# Design review: a minibinder against a bacterial cupin type-2 domain-containing protein

Target sequence: MPKPIINIADVELGPRPPGFAPSGSAAERFDARMGFIGPRVGAQKLVYNITAVPPGKRAFPFHNHRVNEEMVFVLQGTGEVRIGESVYPIRPGDVIALPTGGKESAHQITNTGAEELRYLAVSTKLSPEIAEYPDSGKFGVLAEFGADSEGKAQRFVFVGRADASLDYWEGE

Starting binder: GPEDASDYLRSYPAAFASAASDPKAHAKLGKKYKVKLENGVYSNSLTDEELYEYMKDYGEELKK

Co-folded model of the target and the binder:
Amino acid sequence: MPKPIINIADVELGPRPPGFAPSGSAAERFDARMGFIGPRVGAQKLVYNITAVPPGKRAFPFHNHRVNEEMVFVLQGTGEVRIGESVYPIRPGDVIALPTGGKESAHQITNTGAEELRYLAVSTKLSPEIAEYPDSGKFGVLAEFGADSEGKAQRFVFVGRADASLDYWEGE
Amino acid sequence: GPEDASDYLRSYPAAFASAASDPKAHAKLGKKYKVKLENGVYSNSLTDEELYEYMKDYGEELKK
């Protein structure tokens, strides 16, 4: 059983794995290091991470979740969070609620400051999940079904355009 | 590390699916890791260690 306690100063932050790094012109706007806490302390129903964002950058596209609620606690630095049609300045000690919903709940944190922006992000861990990306007109489905006795989890991943919906009876 | 792989995937599902759309990388790595692409849907049955290695190898293929 892992020790259920870690100080965030002891959480190692690393770059995104190579297959998750932004490509092309997206690399000019997106950069982050992350450290996941949950696996180290025995988390079961929540994901916890520390995310560190350099000046002028964002960690994620503007997005919302249909199933999993998030919370962010700002640890260091300043910036802005865009939520729906609004933009709010953020500073250390701010707690940001990111409930489920459509475009009105979509969010993106940007480091508009001069120093590294660090925050704790917490999310529920429910599956399946639907994420939407209103700025680019995409949506994604991630379904993860529990691990078997060998530790193998079944996964289903799709990313598509929101405007590609089909008639239910087409082709039938 | 490997124990974090599922949490990374949950953080970047769109990036993963986008990266997996490269036909050359998928032709090689889909067979190696038994990752399927059927009608635009990626599916797999992997441990966290296998998922981590798949993601790492996929990133390397994309650099080519």

All structures and binding outcomes here were computed, and none was checked by experiment.

## The binder's strand and neighboring loops

The first variant made Thr47→Ser in a binder loop, where threonine rested against target Gly151 and Lys152. Predicted binding was essentially unchanged, and the starting design remained the current lead. Serine only grazed Lys152, suggesting that threonine's packing contributed little.

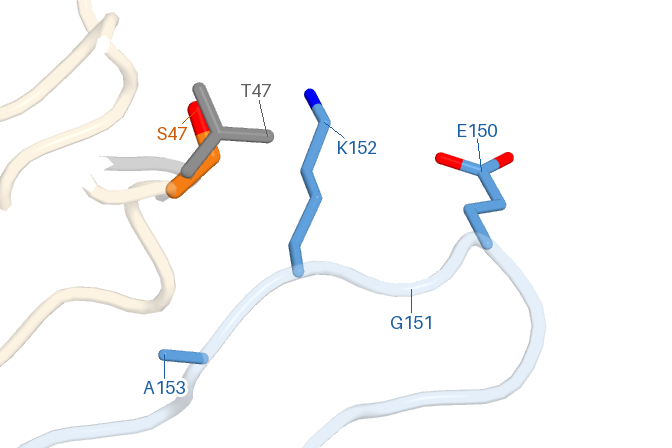
Thr47→Ser near target Gly151 and Lys152, with the old side chain gray, the new one orange and target residues blue. Only one of the repeated predictions is pictured each time, with dashes for its possible hydrogen bonds; the text follows the consensus of the predictions, so the two can differ.

Ala15→Ser + Tyr42→Met changed an alanine touching target Phe20 and a strand residue paired through its backbone with target Val157. The variant scored level with the lead and was not kept. Ser15 hydrogen-bonded to the Phe20 backbone, while Met42 preserved the pairing and packed against Val157, for no net benefit.

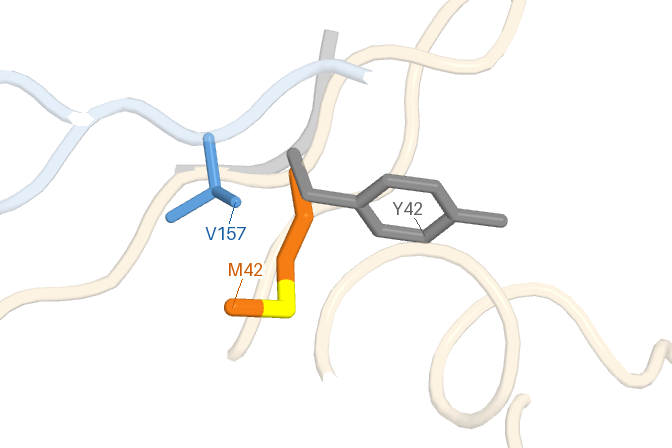
Tyr42→Met beside target Val157.

In Arg10→Asp + Ser45→Tyr, the first-helix arginine had lain against target Lys125 and Leu142 and formed a salt bridge with Glu144; the serine had skimmed target Lys152 through Gln154. This was a poorer predicted binder, with no reliable placement on the target. Aspartate may have repelled Glu144, although the tyrosine could also have contributed.

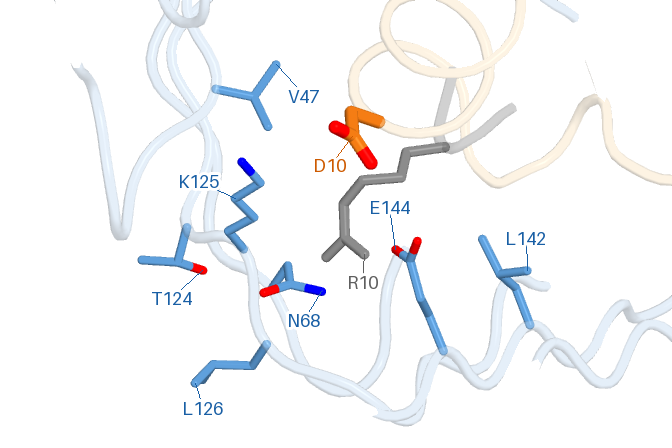
Arg10→Asp laid onto the lead's pose, near target Lys125, Leu142 and Glu144.

Tyr12→Trp + Leu46→Lys altered two binder loops. Tyr12 sat among target Arg16, Phe20, Met34 and Phe60, and the Leu46 backbone hydrogen-bonded to target Ala153 and Arg155. The variant was predicted to bind more weakly. Its pose was uncertain, so crowding by the larger tryptophan was only a possible explanation.

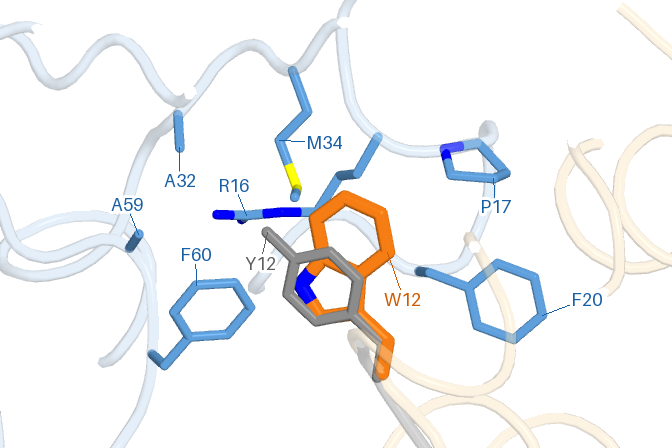
Tyr12→Trp among target Arg16, Phe20, Met34 and Phe60.

Ser43→Tyr enlarged a strand residue in marginal contact with target Arg155 and Phe156. The score hardly moved, and the starting design stayed in place. Tyrosine lay against Phe156, apparently adding little there.

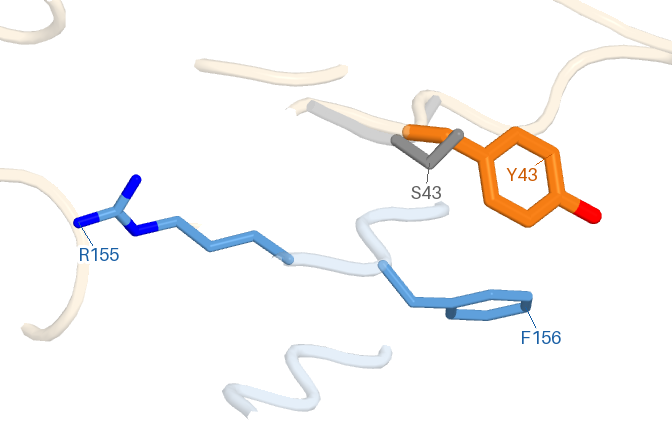
Ser43→Tyr beside target Arg155 and Phe156.

## The second helix and the target's sheet

Pro13→Phe + Tyr42→Val replaced a second-helix proline touching target Leu142 and the tyrosine paired with target Val157. Superior by the score, it became the current lead. Phe13 spread across target Glu129, Ala131, Gly140, Val141 and Leu142, while Val42 kept the backbone bond and packed against Val157. The ring plausibly filled space above the small alanine and glycine, and valine suits strands, but neither substitution was tested alone.

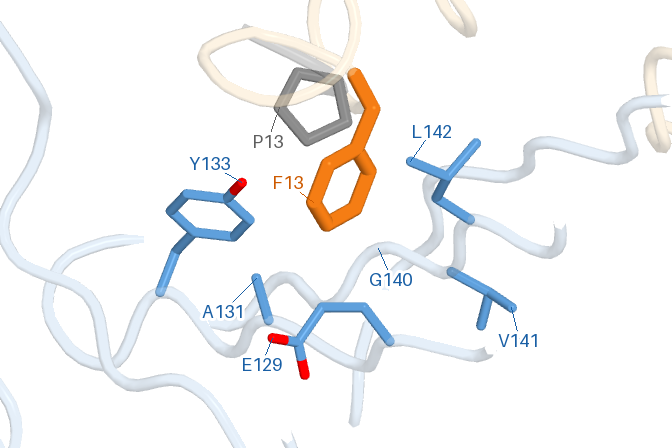
Pro13→Phe against target Glu129, Ala131, Gly140, Val141 and Leu142.

Next came Tyr12→Asn + Ala14→Val. Besides its packing, Tyr12 hydrogen-bonded to the backbone of target Ala59; Ala14 touched target Tyr133 and Val159. The result was inferior to the lead by the score. Val14 kept alanine's partners, whereas Asn12 held only a hydrogen bond to target Arg16, perhaps too little to repay the lost ring contacts.

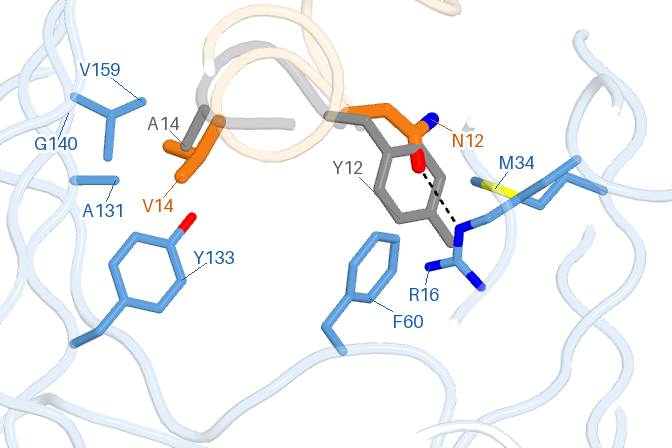
Tyr12→Asn + Ala14→Val with target Arg16, Phe60, Tyr133 and Val159.

Asn44→Phe + Lys56→Met combined a strand position, backbone-bonded to target Arg155, with a fourth-helix position lacking any persistent target contact. Predicted to bind more tightly, the variant became the current lead. Phe44 retained the bond and lay against Arg155, while Met56 found no stable partner. An aromatic ring can interact favorably with arginine's positive charge, though methionine's share of the gain remained unknown.

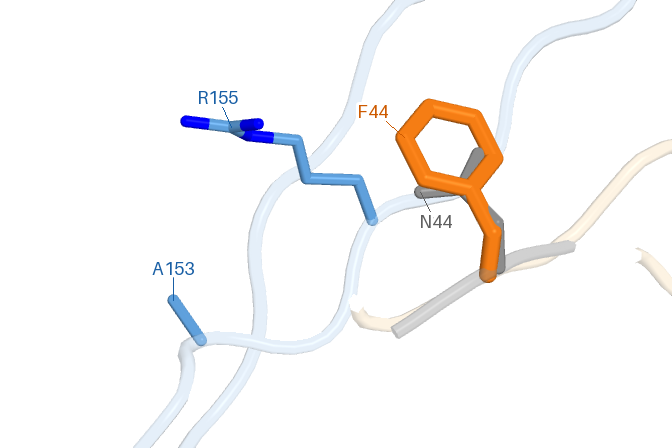
Asn44→Phe beside target Ala153 and Arg155.

## Along the first helix

Glu3→Asp + Arg10→Met changed two salt-bridging residues: Glu3 paired with target Arg40 and touched Pro39, and Arg10 paired with target Glu144. This was a far poorer predicted binder, and no dependable pose emerged. Shortening one side chain and neutralizing the other may have cost both bridges.

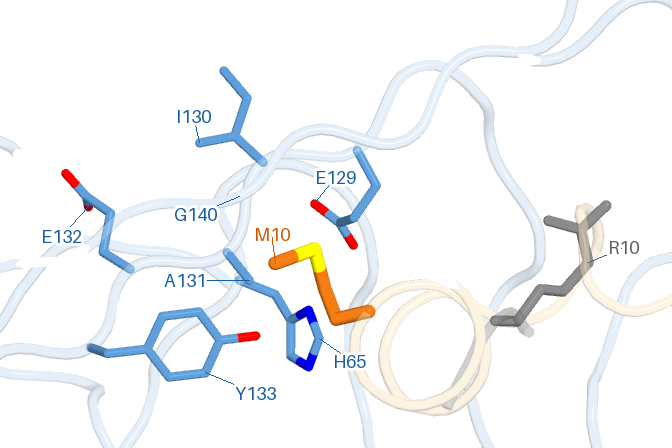
Arg10→Met laid onto the lead's pose, with target His65, Glu129, Ala131 and Tyr133.

Arg10→Tyr + Met56→Arg replaced the same bridging arginine and a methionine without a regular target partner. Modeled binding was much weaker. Tyr10 still met target Lys125 and Leu142 but made no bond to Glu144, and Arg56 gained no lasting contact. The uncompensated loss of the bridge was a likely cause.

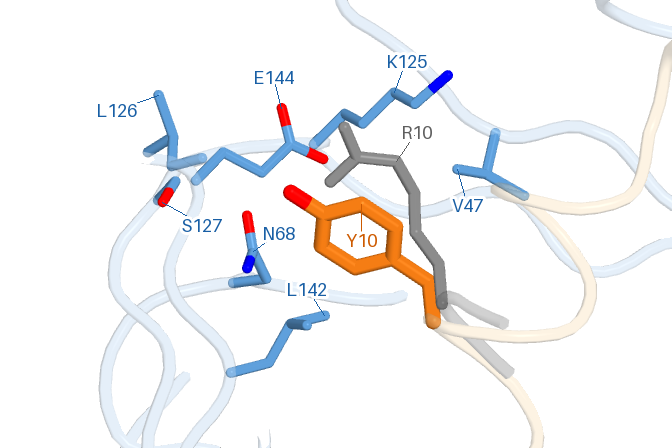
Arg10→Tyr near target Lys125, Leu142 and Glu144.

Tyr8→Glu + Met56→Val exchanged a ring lying on target Pro17 and Phe36, along with that methionine. It roughly tied with the lead by the score and was set aside. Glu8 touched both of tyrosine's partners and Val56 stayed unengaged, suggesting that binder position 8 did not require a ring.

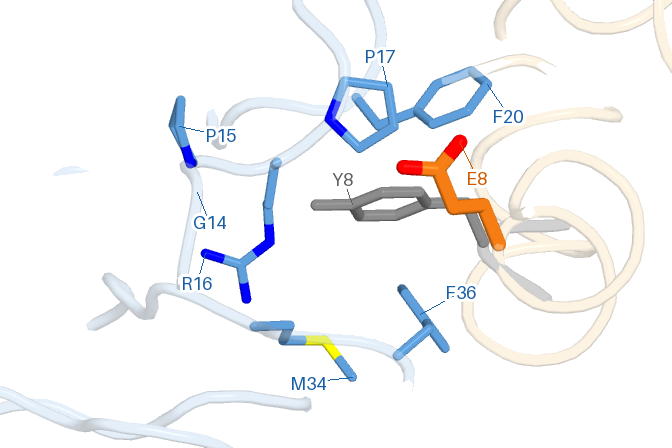
Tyr8→Glu beside target Pro17 and Phe36.

In Leu9→Lys + Arg10→Tyr, the leucine had contacted target Arg155, next to the arginine's bridge to target Glu144. The variant was far inferior by the score. The binder shifted: Lys9 took over the bridge, Tyr10 reached target His65, Asn68 and Glu129, and binder Glu3 and Ser6 lost their bonds to target Arg40 and Arg155, respectively. Bridging from the adjacent position may have pulled the helix out of place.

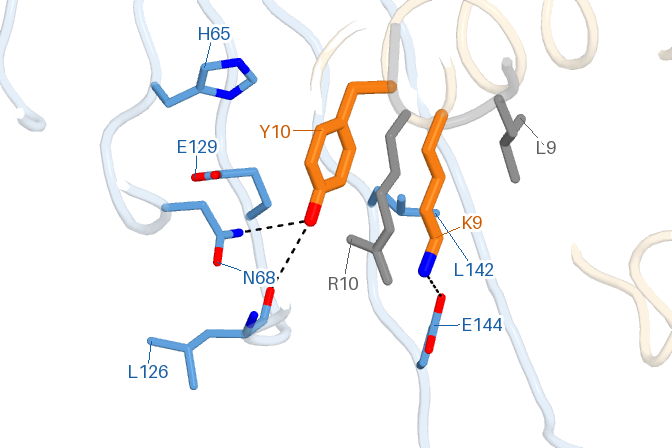
Leu9→Lys + Arg10→Tyr near target His65, Asn68, Glu129 and Glu144, with the old binder laid onto the new pose.

Arg10→Tyr + Met56→Trp again changed the partner of target Glu144 and the unengaged methionine. Predicted binding was comparable to that of the lead, which was retained. This time Tyr10 hydrogen-bonded to Glu144, and Trp56 settled against target Pro17 and Pro18. Either contact might have offset the missing salt bridge.

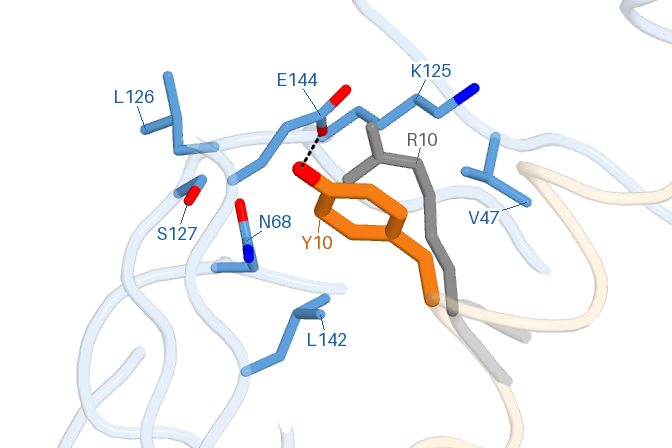
Arg10→Tyr with target Asn68, Lys125, Leu142 and Glu144.

Asp7→Phe + Leu9→Trp put rings where aspartate had touched target Phe36, Pro39 and Val47, and leucine target Arg155. The pair gave a poorer predicted binder. Phe7 reached target Met34 and Asn49, and Trp9 added Leu142, Glu144 and Val157, but binder Glu3 and Asp4 lost their salt bridges to target Arg40. The added bulk may have displaced the start of the helix.

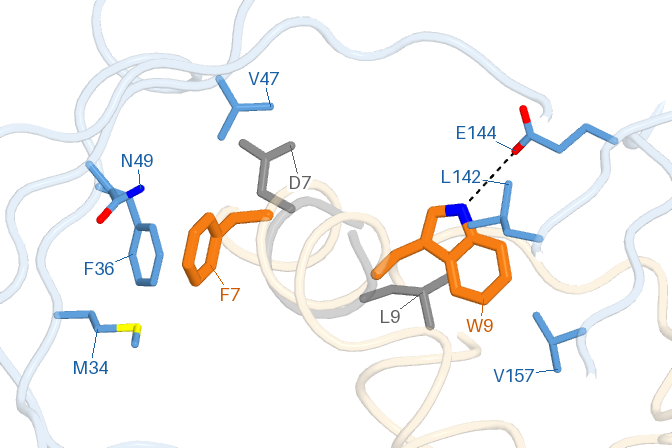
Asp7→Phe + Leu9→Trp among target Met34, Phe36, Val47, Leu142 and Glu144.

## Around target Arg16, Phe20 and the paired strand

Tyr12→Asp, made alone, replaced the ring nestled among target Arg16, Phe20, Met34 and Phe60. This better predicted binder became the current lead. Asp12 formed a salt bridge with Arg16, and binder Ser11 gained contact with target Phe36. Charge probably distinguished it from the similarly sized asparagine, although that earlier variant also differed elsewhere.

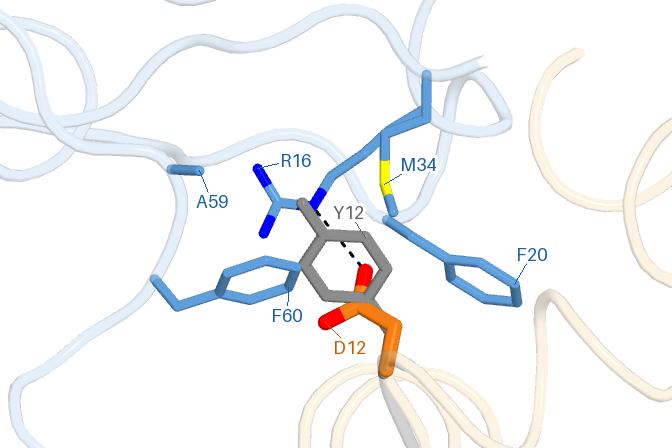
Tyr12→Asp near target Arg16, Phe20, Met34 and Phe60.

Phe16→Arg + Ser45→Asp introduced charges where binder Phe16 had contacted target Phe20 and Val157, and Ser45 target Gln154. The variant was predicted to bind far more weakly and could not be placed reliably. Burying a charge between hydrophobic residues was a plausible cause, but the aspartate could not be excluded.

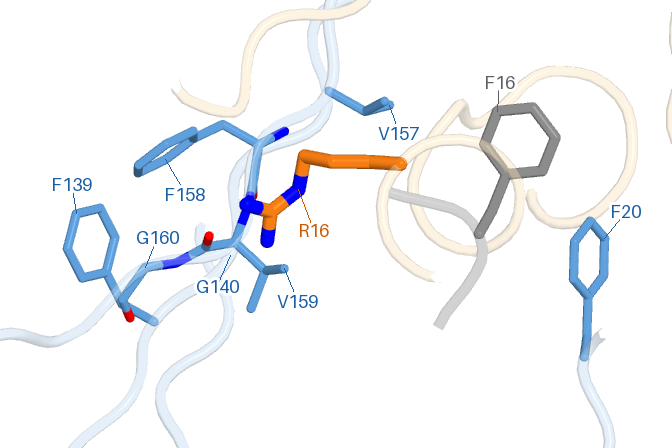
Phe16→Arg laid onto the lead's pose, near target Phe20, Val157 and Val159.

Val41→Trp + Tyr58→Leu changed a strand valine against target Phe156 and Phe158 and a fourth-helix tyrosine against target Gly19 and Phe20. It proved superior by the score and was adopted. Trp41 kept both phenylalanines and added target Val141 and Val157, while Leu58 merely brushed Gly19. Broader hydrophobic coverage by tryptophan may explain the gain, though the substitutions were not separated.

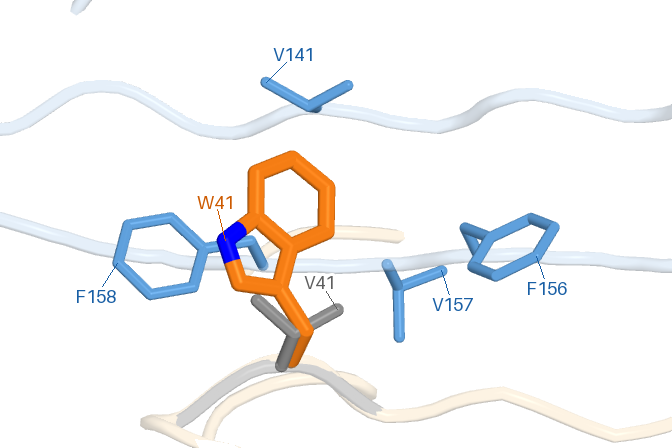
Val41→Trp against target Val141, Phe156, Val157 and Phe158.

## The interface as a whole

That variant was the best overall, and far superior to the start by the score. It carried Tyr12→Asp + Pro13→Phe + Val41→Trp + Tyr42→Val + Asn44→Phe + Lys56→Met + Tyr58→Leu.

Final binder: GPEDASDYLRSDFAAFASAASDPKAHAKLGKKYKVKLENGWVSFSLTDEELYEYMMDLGEELKK

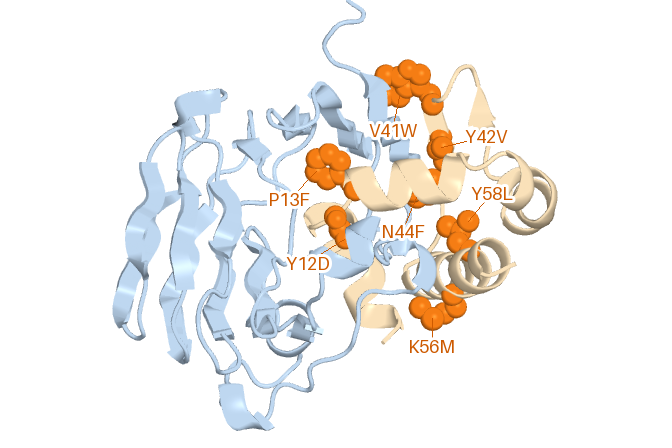
The final complex, with the target pale blue, the binder pale orange and side chains that differ from the start as orange spheres.

The predictions favored a binder strand paired with target Val157 and Arg155 through the backbones of positions 42 and 44. They also favored aromatic side chains at binder position 13 over target Gly140 and Leu142, at 41 over Phe156 and Phe158, and at 44 against Arg155, although each arrived with a second substitution. Around these, the preferred design matched charges: binder Asp12 with target Arg16, Arg10 with Glu144, and Glu3 and Asp4 with Arg40. It kept binder Phe16 as a hydrophobic partner for target Phe20 and Val157.

Judging from paired substitutions, the predictions disfavored removing binder Arg10 without compensating contacts, placing a charge at position 16, using tryptophan or asparagine at 12, and putting large rings at both 7 and 9. Binder positions 8, 15, 43 and 47 tolerated the changes tried, with no predicted gain.